# Replacements in an antibody Fv against a redox-active disulfide protein from Geobacteraceae

Target, a redox-active disulfide protein from Geobacteraceae (possibly one domain of it): MKIEVLGTGCVDCITLYENTKKALAESGKQGEVLKVVEISSMLKYGITSLPALVIDGQLTCSGKLLSVAEIKGMI

Starting Fv, numbered sequentially along each chain: VH: QVQLQQSGPELVRPGVSVKISCKGSGYTFRRHGMHWVKQSHAESLEWIGVILTYNGYTNYNQKFKDKATMTVDISSSTAYLELARLTSEDSAIYYCARNSDNSNGLLYWGQGTLVTVSS VL: DIVMTQTPKFLLVSAGDKVTITCKASQSIDNDLTWYQQKPGQSPKLLIYYASNRAAGVPDRFTGSGYGTDFTFTISTVQAEDLAVYFCQQSDSFPFTFGGGTKVEIK

Backbone model:
């Protein structure tokens, strides 16, 4: 699975990225977590709320800071 | 509870500008961009653009690029739409809107601001 | 710009009838399609997102389907309170674009 964490380097964005890496590692599932900071990439998905979580090309959550447990429930 | 409260109706003469406000509450304003939508008739919705609140970045529908200017004031949780050199074709209801948390769909809408350009 | 062609423009139906509205996108938008309801004097209300998911509190009689370019919105048993204009909207790419709307009236 491919998980993209969209954000501009704010504290919330950094925290979401770290929580997502932990959630994937704890799930035992195959995949990668990418940090996306470019505005052009955000506009590719039509995303206008940050931080955002895109799982396999689909926006799953935006404008929220998710816990490790919440992310594990989504993957 | 997310709410978007817009400024009141405007009756103006051709050639002037108007500035519409949209105050967001019930959510973290800086995390969510603000969209603007024009409704000229009951069956006509047009997306004007979006402004990203955290850095002021804008994306305009090319149709409105020379007509509309979007700005934000984070300290007051307010977005603005300015319409320049108004003509009768600018008479419409203007909405601000915010996407849902889990899609790009516009879940939250202001009540709309009626702009009437009298000749 | 992605053109959303919405049909029909107008429907006059009886309470209890099935309503079917279609939208066709000029290029693939995957499932990035939203359906809105706008009752007279009100702001648009999001009913369906990602082509087929009902927003919270939306009755089961409202359904959506489709992927790619062809999308369908259905009211299985129309009620008097469903009198509204219905819009599709793509959110695959900017500028976001709306269909031309379908006015549904109940006789």
């Amino acid at each position: 699975m491919k998980i993209e964490v969209l954000g501009t380097g704010c504290v919330d964005c950094i925290t979401l990225y770290e929580n997502t890496k932990k959630a994937l590692a704890e799930s035992g599932k195959q995949g990668e977590v990418l940090k996306v900071v470019e505005i052009s990439s955000m506009l590719k998905y039509g995303i206008t709320s940050l931080p955002a979580l895109v799982i396999d090309g689909q926006l799953t959550c935006s404008g929220k800071l998710l816990s490790v447990a919440e992310i594990k429930g989504m993957i | 509870q997310v709410q978007l409260q817009q400024s009141g109706p405007e009756l103006v003469r051709p050639g002037v500008s108007v500035k519409i406000s949209c105050k967001g509450s019930g959510y973290t304003f800086r995390r969510h961009g603000m969209h603007w939508v024009k409704q000229s008739h009951a069956e006509s919705l047009e997306w004007i653009g979006v402004i990203l609140t955290y850095n002021g970045y804008t994306n305009y529908n090319q149709k409105f690029k020379d007509k509309a200017t979007m700005t934000v004031d984070i300290s007051s949780s307010t977005a603005y739409l300015e319409l320049a050199r108004l003509t009768s074709e600018d008479s419409a209801i203007y909405y601000c809107a915010r996407n849902s948390d889990n899609s790009n769909g516009l879940l939250y809408w202001g009540q709309g601001t009626l702009v009437t350009v009298s000749s | 710009d992605i053109v959303m062609t919405q049909t029909p423009k107008f429907l006059l139906v009886s309470a209890g009838d099935k309503v079917t509205i279609t939208c066709k996108a000029s290029q693939s938008i995957d499932n990035d399609l939203t359906w809105y309801q706008q009752k007279p004097g009100q702001s648009p209300k999001l009913l369906i997102y990602y082509a087929s998911n009902r927003a919270a509190g939306v009755p089961d009689r409202f359904t959506g389907s489709g992927y790619g370019t062809d999308f369908t919105f259905t009211i299985s048993t129309v009620q008097a309170e469903d009198l509204a204009v219905y819009f599709c909207q793509q959110s695959d790419s900017f500028p976001f674009t709306f269909g031309g709307g379908t006015k549904v009236e109940i006789k």

All structures and binding outcomes here are computed predictions, with no affinity measurements behind them.

## Round 1: light Phe94→Asn

Light Phe94, in CDR-L3, packs against target Leu43, Gly46 and Thr48. With asparagine there, the design is far inferior by the score to the starting Fv, which remains the current lead. The variant cannot be placed reliably on the target. A small polar amide probably fails to cover the surface that the phenyl ring buries.

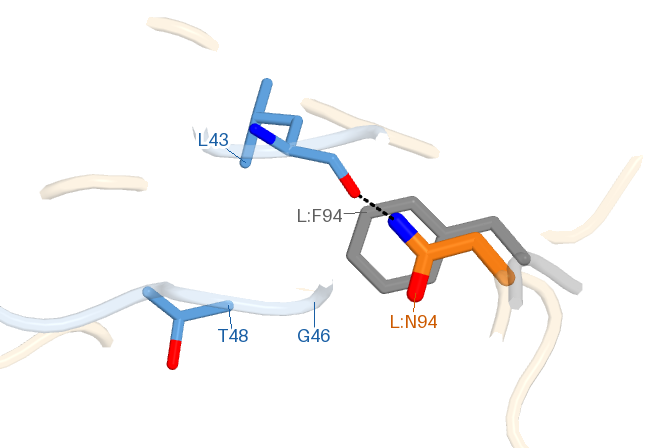
Light Phe94→Asn beside target Leu43, Gly46 and Thr48, with the old side chain gray, the new one orange and target residues blue. The close-ups each come from a single predicted structure, whose polar contacts are dashed; only those that persist from model to model count as bonds in the text.

## Round 2: heavy Arg31→Lys

Heavy Arg31, in CDR-H1, forms a salt bridge with target Asp12, rests on target Gly63 and shares a backbone hydrogen bond with target Leu50. The lysine variant is inferior by the score and is set aside. Its binding mode is uncertain. Since lysine keeps the charge, arginine's reach and flat guanidinium group may matter as well.

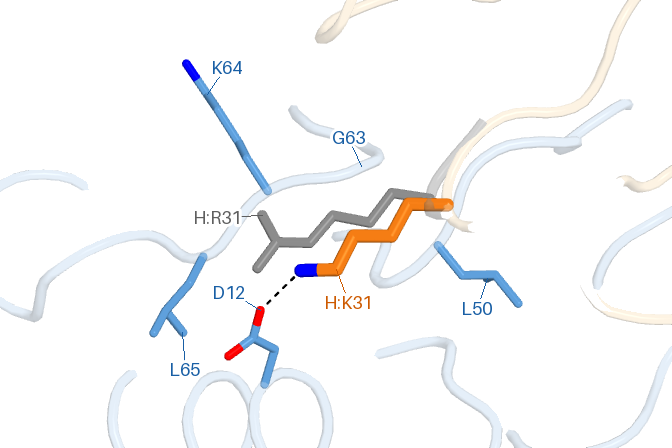
Heavy Arg31→Lys with target Asp12, Leu50, Gly63, Lys64 and Leu65.

## Round 3: light Phe94→Tyr/Phe96→Tyr

Both CDR-L3 rings lie against target Gly46, and light Phe94 also covers target Leu43 and Thr48. By the score, the double replacement is far inferior to the current lead. No dependable complex emerges. The added hydroxyls may lack room or hydrogen-bond partners, though either one could be responsible.

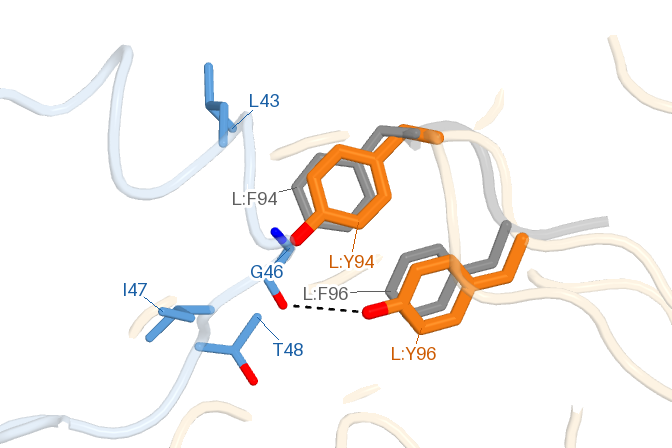
Light Phe94→Tyr/Phe96→Tyr near target Leu43, Gly46, Ile47 and Thr48.

## Round 4: heavy Asn55→Ile/Asn99→Pro

Heavy Asn55, in CDR-H2, only grazes target Ile39, while heavy Asn99, in CDR-H3, hydrogen-bonds to target Thr48 and Ser49. The pair proves superior by the score and becomes the current lead.

Heavy Ile55 now packs against target Thr8 and Ile39, whereas heavy Pro99 gives up the hydrogen bonds and keeps only faint contact. Nonpolar packing plausibly suits target Ile39, and proline may stiffen the loop, but the two contributions cannot be separated.

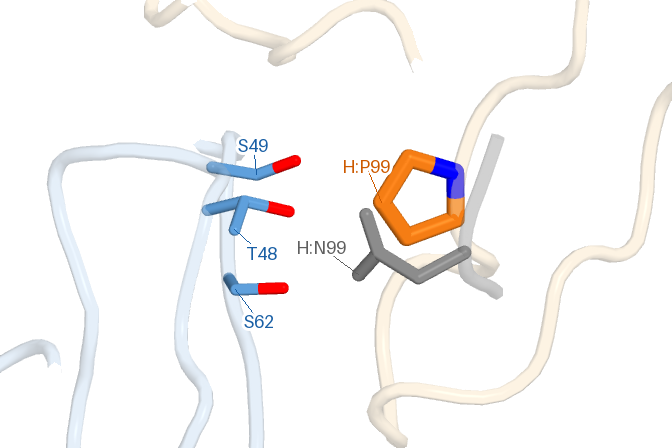
Heavy Asn99→Pro with target Thr48, Ser49 and Ser62.

## Round 5: heavy Arg31→Thr

Threonine replaces the arginine that pairs with target Asp12 and contacts target Leu50 and Gly63. The result is far inferior by the score, and the current lead stands. The model finds no convincing placement. Short and uncharged, threonine presumably cannot reach the aspartate while the backbone stays beside target Leu50.

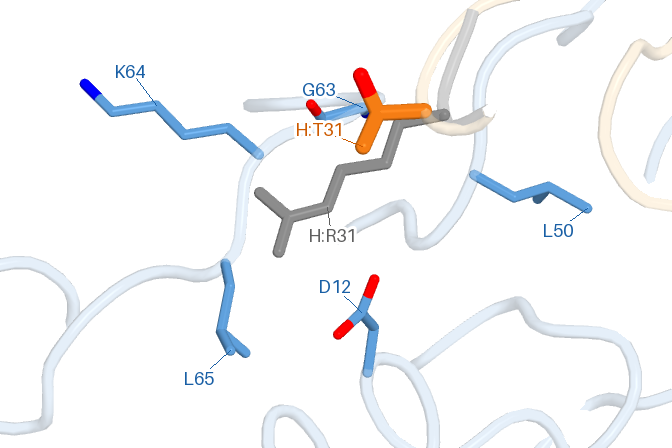
Heavy Arg31→Thr, overlaid on the earlier design's pose, with target Asp12, Leu50, Gly63, Lys64 and Leu65.

## Round 6: heavy Val50→Tyr/light Tyr50→Arg

Heavy Val50, in CDR-H2, packs on target Thr48, and light Tyr50, in CDR-L2, hydrogen-bonds to the backbone of target Leu59. This combination is inferior by the score and is dropped.

The new heavy tyrosine still meets target Thr48 and bonds to the backbone of target Ile47, but the light arginine merely brushes target Gln58 and Leu59. Heavy Arg31 and Gly33 gain contacts, while heavy His32 loses target Ser49 and heavy Ile55 loses its packing on target Ile39. The interface appears to shift, with losses outweighing gains.

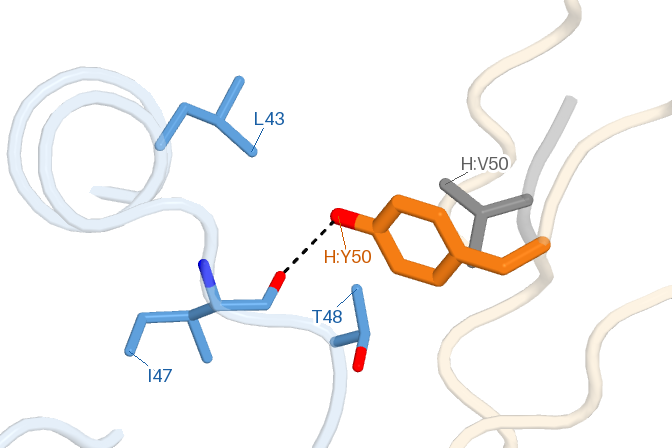
Heavy Val50→Tyr beside target Leu43, Ile47 and Thr48.

## Round 7: heavy Asn104→Ser

Heavy Asn104, in CDR-H3, hydrogen-bonds to the backbone of target Tyr45 and Gly46 and packs against the glycine. Serine here is inferior by the score, so asparagine stays. The packing survives but both hydrogen bonds disappear, suggesting that serine is too short to reach this stretch of backbone.

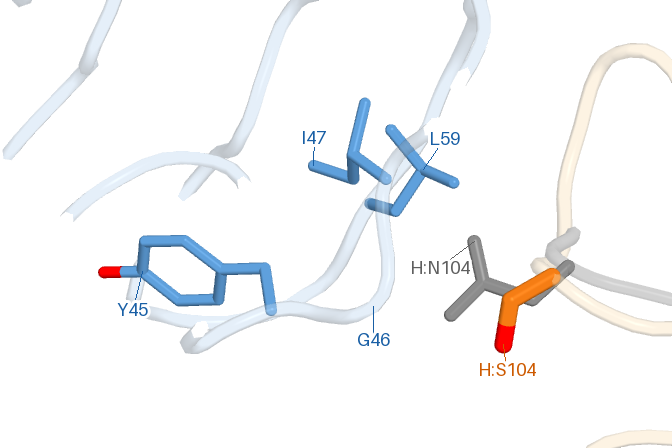
Heavy Asn104→Ser with target Tyr45, Gly46, Ile47 and Leu59.

## Round 8: heavy Val50→Leu/Tyr57→Met

In CDR-H2, heavy Val50 touches target Thr48, and heavy Tyr57 lies against target Ile39 and Leu43. The variant is far inferior by the score, leaving the current lead in place. Its position on the target is unresolved. Both new side chains are hydrophobic, so shape may be the problem: leucine could crowd the threonine, or methionine could be a poor substitute for a flat ring.

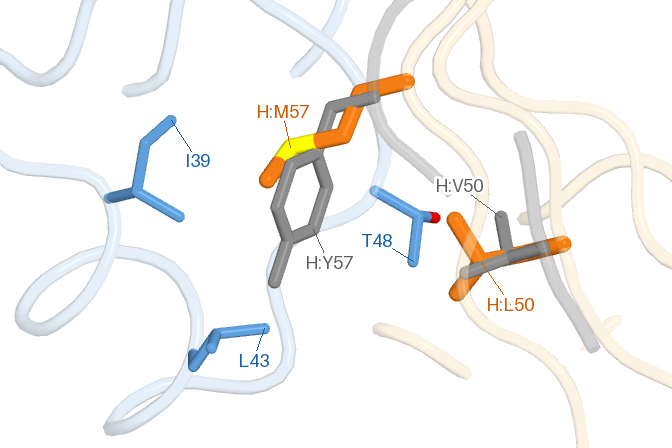
Heavy Val50→Leu/Tyr57→Met near target Ile39, Leu43 and Thr48.

## Round 9: heavy Arg31→Trp

Tryptophan takes the place of the arginine that contacts target Asp12, Leu50 and Gly63. By the score it is inferior, and arginine is retained.

Heavy Trp31 keeps the backbone bond to target Leu50, hydrogen-bonds to target Asp12, and packs against that residue and target Pro51, Gly63 and Lys64. A large, flat hydrogen-bond donor thus seems to fit, but its wider packing apparently does not repay the lost salt bridge.

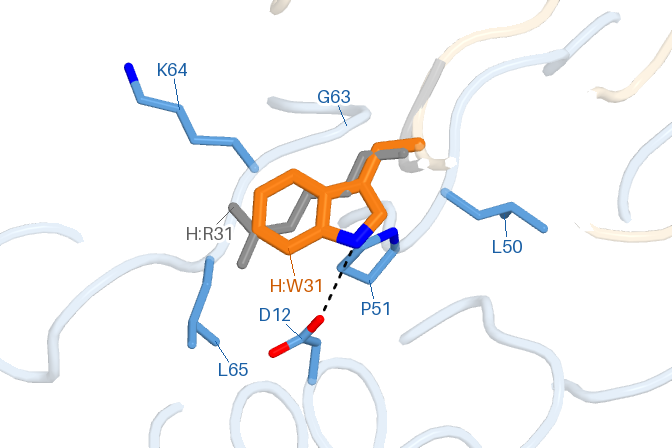
Heavy Arg31→Trp among target Asp12, Leu50, Pro51, Gly63, Lys64 and Leu65.

## Round 10: heavy Pro99→Leu/Ser103→Pro

These CDR-H3 residues make only marginal contact, heavy Pro99 with target Thr48 and Ser49 and heavy Ser103 with target Leu59. Replacing both gives a design far inferior by the score, which is discarded. No reliable pose is obtained. The lost contacts explain little, and moving the proline may instead distort the loop.

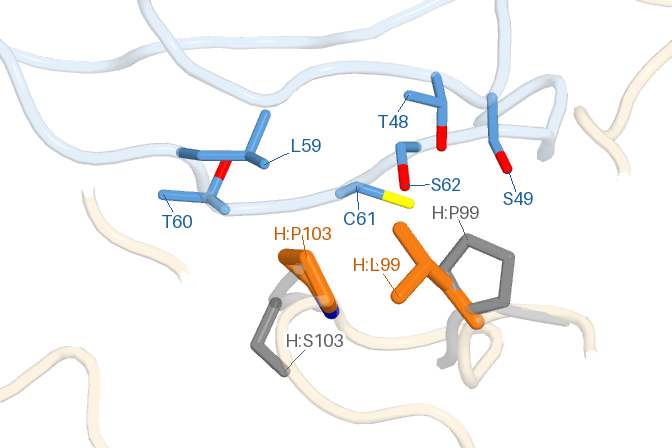
Heavy Pro99→Leu/Ser103→Pro with target Thr48, Ser49 and Leu59 to Ser62.

## Round 11: heavy Arg31→Tyr/His32→Tyr

Beside heavy Arg31 and its salt bridge to target Asp12, heavy His32 packs on target Ser49 and Gly63, hydrogen-bonding to the serine and to the glycine backbone. The double tyrosine is far inferior by the score and goes no further. Its docking is uncertain. The salt bridge is necessarily lost, and a larger ring at position 32 may also disrupt the histidine's close polar fit.

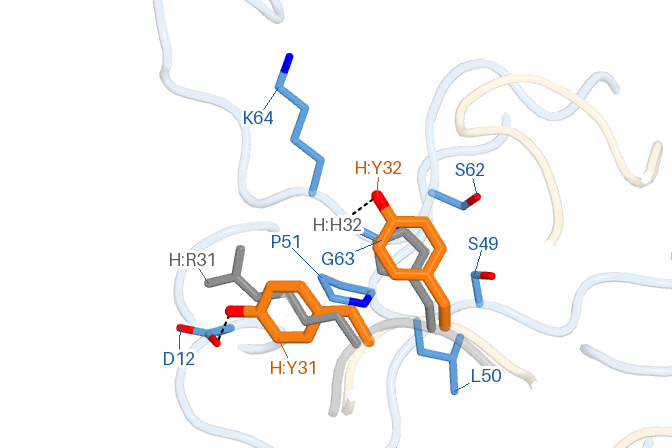
Heavy Arg31→Tyr/His32→Tyr with target Asp12, Ser49 to Pro51 and Ser62 to Lys64.

## Round 12: heavy Arg31→Ile/light Asn31→Ala

Heavy Arg31 engages target Asp12, Leu50 and Gly63, whereas light Asn31, in CDR-L1, scarcely reaches target Gln58. Against the current lead, the pair is far inferior by the score. The model yields no trustworthy complex. Isoleucine offers the aspartate no polar partner and is the likelier cause, given the threonine result, although it is not isolated here.

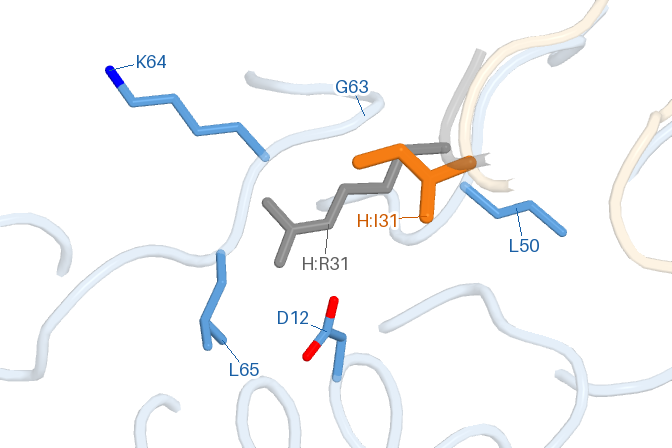
Heavy Arg31→Ile with target Asp12, Leu50, Gly63, Lys64 and Leu65.

## Round 13: heavy Asn104→Gln/light Asn31→Tyr

Heavy Asn104 bonds to the backbone of target Tyr45 and Gly46, and light Asn31 sits at the fringe by target Gln58. Together the replacements are inferior by the score and are not kept.

Heavy Gln104 retains the bond to target Tyr45, loses the one to Gly46, and packs on target Gly46 and Leu59. Light Tyr31 makes no consistent contact. These changes do not reveal which replacement is costly.

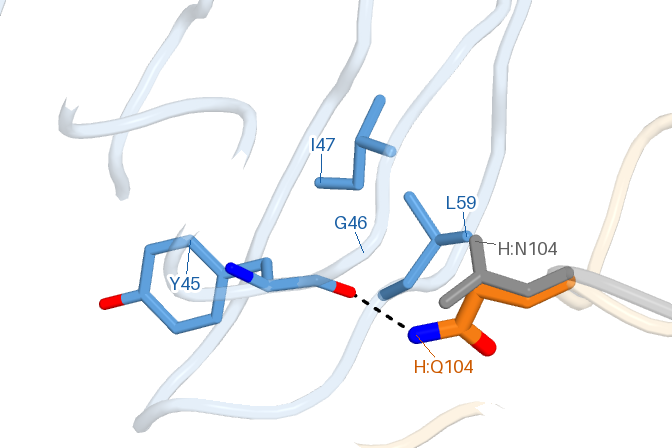
Heavy Asn104→Gln with target Tyr45, Gly46, Ile47 and Leu59.

## Round 14: heavy Asp101→Thr

In the current lead, heavy Asp101 of CDR-H3 shares a backbone hydrogen bond with target Ser62; its salt bridge to target Lys64, present in the starting Fv, is no longer seen. Threonine is superior by the score, and this variant becomes the current lead.

The backbone bond persists, so the contacts do not explain the gain. Possibly an unpaired carboxylate is costly to bury, or a β-branched residue favors the extended backbone needed to pair with the target strand.

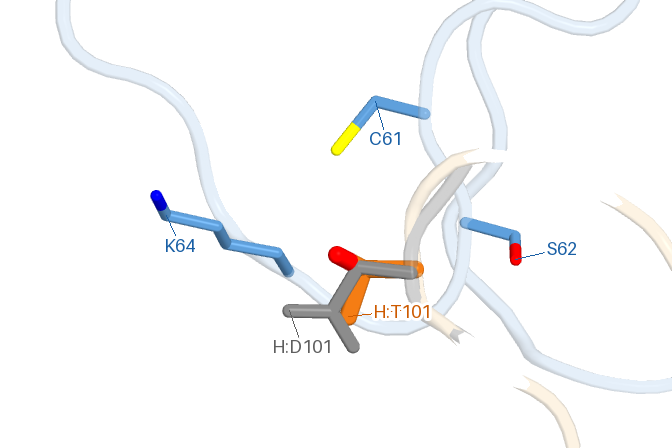
Heavy Asp101→Thr beside target Cys61, Ser62 and Lys64.

## Round 15: heavy Arg30→His/Gly33→Phe

In CDR-H1, heavy Arg30 forms a salt bridge with target Asp12, and heavy Gly33 makes a backbone hydrogen bond with target Thr48. The score places this variant as far inferior, so both residues stay. No credible binding mode is found. Histidine would weaken the charge pairing, and a phenyl ring may obstruct the close backbone approach that glycine allows.

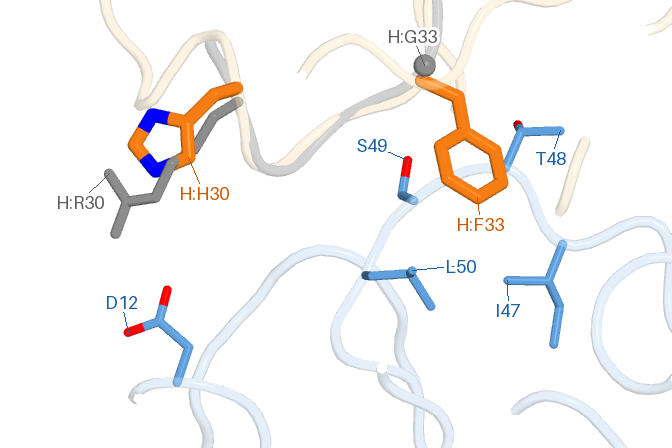
Heavy Arg30→His/Gly33→Phe, overlaid on the earlier design's pose, with target Asp12 and Ile47 to Leu50.

## Round 16: heavy Tyr54→Phe/Asn104→Gln

Heavy Tyr54, in CDR-H2, packs on target Cys10 in the current lead, and heavy Asn104 bonds to the backbone of target Tyr45 and Gly46. This design is superior by the score and takes over as the current lead.

Heavy Phe54 packs against target Met42, Thr48, Ser49 and Leu50, suggesting that without its hydroxyl the ring settles into a largely nonpolar recess. Heavy Gln104 makes the same contacts as in round 13. That difference in outcome points toward the phenylalanine, but the accompanying replacement and the background both differ, so the credit is uncertain.

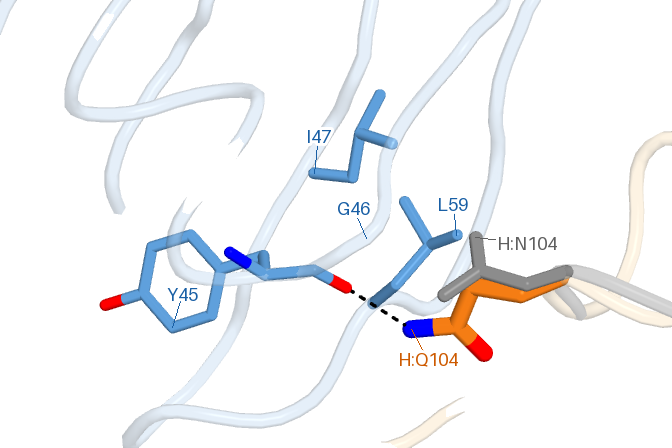
Heavy Asn104→Gln near target Tyr45, Gly46, Ile47 and Leu59.

## Round 17: light Asp92→Ser

Light Asp92, in CDR-L3, has only glancing contact with target Lys44. The serine variant is about equal by the score, and the current lead is kept. Serine contacts the lysine just as faintly, so the charge at this edge probably contributes little.

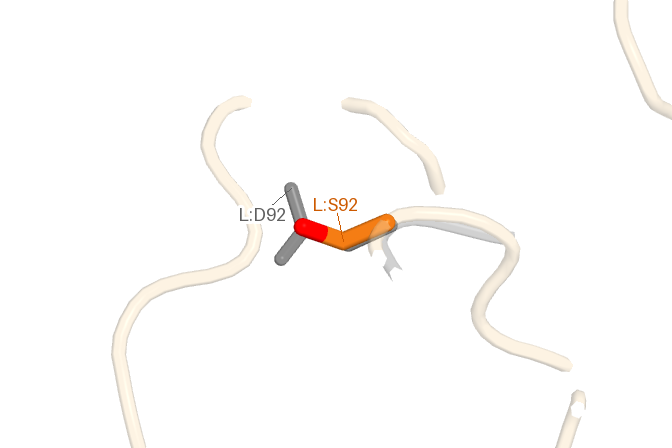
Light Asp92→Ser, with no target residue near enough to be drawn.

## The final design and what the target favors

The best design overall comes from round 16 and carries heavy Tyr54→Phe/Asn55→Ile/Asn99→Pro/Asp101→Thr/Asn104→Gln. It is far superior by the score to the starting Fv, although its predicted interface is only moderately certain.

Final sequence: VH: QVQLQQSGPELVRPGVSVKISCKGSGYTFRRHGMHWVKQSHAESLEWIGVILTFIGYTNYNQKFKDKATMTVDISSSTAYLELARLTSEDSAIYYCARPSTNSQGLLYWGQGTLVTVSS VL: DIVMTQTPKFLLVSAGDKVTITCKASQSIDNDLTWYQQKPGQSPKLLIYYASNRAAGVPDRFTGSGYGTDFTFTISTVQAEDLAVYFCQQSDSFPFTFGGGTKVEIK

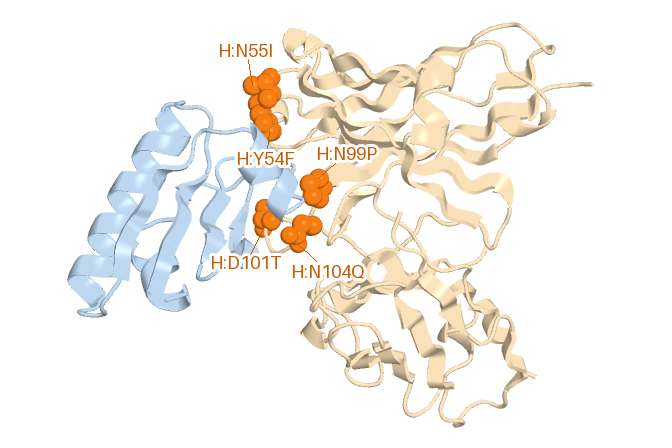
The whole final complex, with the target pale blue, the binder pale orange and side chains that differ from the start as orange spheres.

The predictions favor a binder that encloses the target loop from Gly46 to Leu50. Heavy Gly33 pairs with the backbone of target Thr48, heavy His35 and His32 hydrogen-bond to target Thr48 and Ser49, and heavy Val50 and Leu52 pack on the threonine. Target Asp12 is best served by arginine at heavy 31, which outperforms lysine, threonine and tryptophan.

Around target Ile39, Met42, Leu43 and Gly46, the favored side chains are aromatic or nonpolar: heavy Phe54, Ile55 and Tyr57, and light Phe94 and Phe96. Exposed target backbone suits polar partners, namely an amide at heavy 104 for Tyr45, light Tyr50 for Leu59, and the main chain of heavy 101 for Ser62, where threonine is preferred to aspartate.

The predictions argue against replacing heavy Arg31, shortening heavy 104 to serine, or adding polarity to the CDR-L3 phenylalanines. On the weaker evidence of paired replacements, they also disfavor extra bulk at heavy 32, 33 and 50 and moving the CDR-H3 proline from position 99 to 103.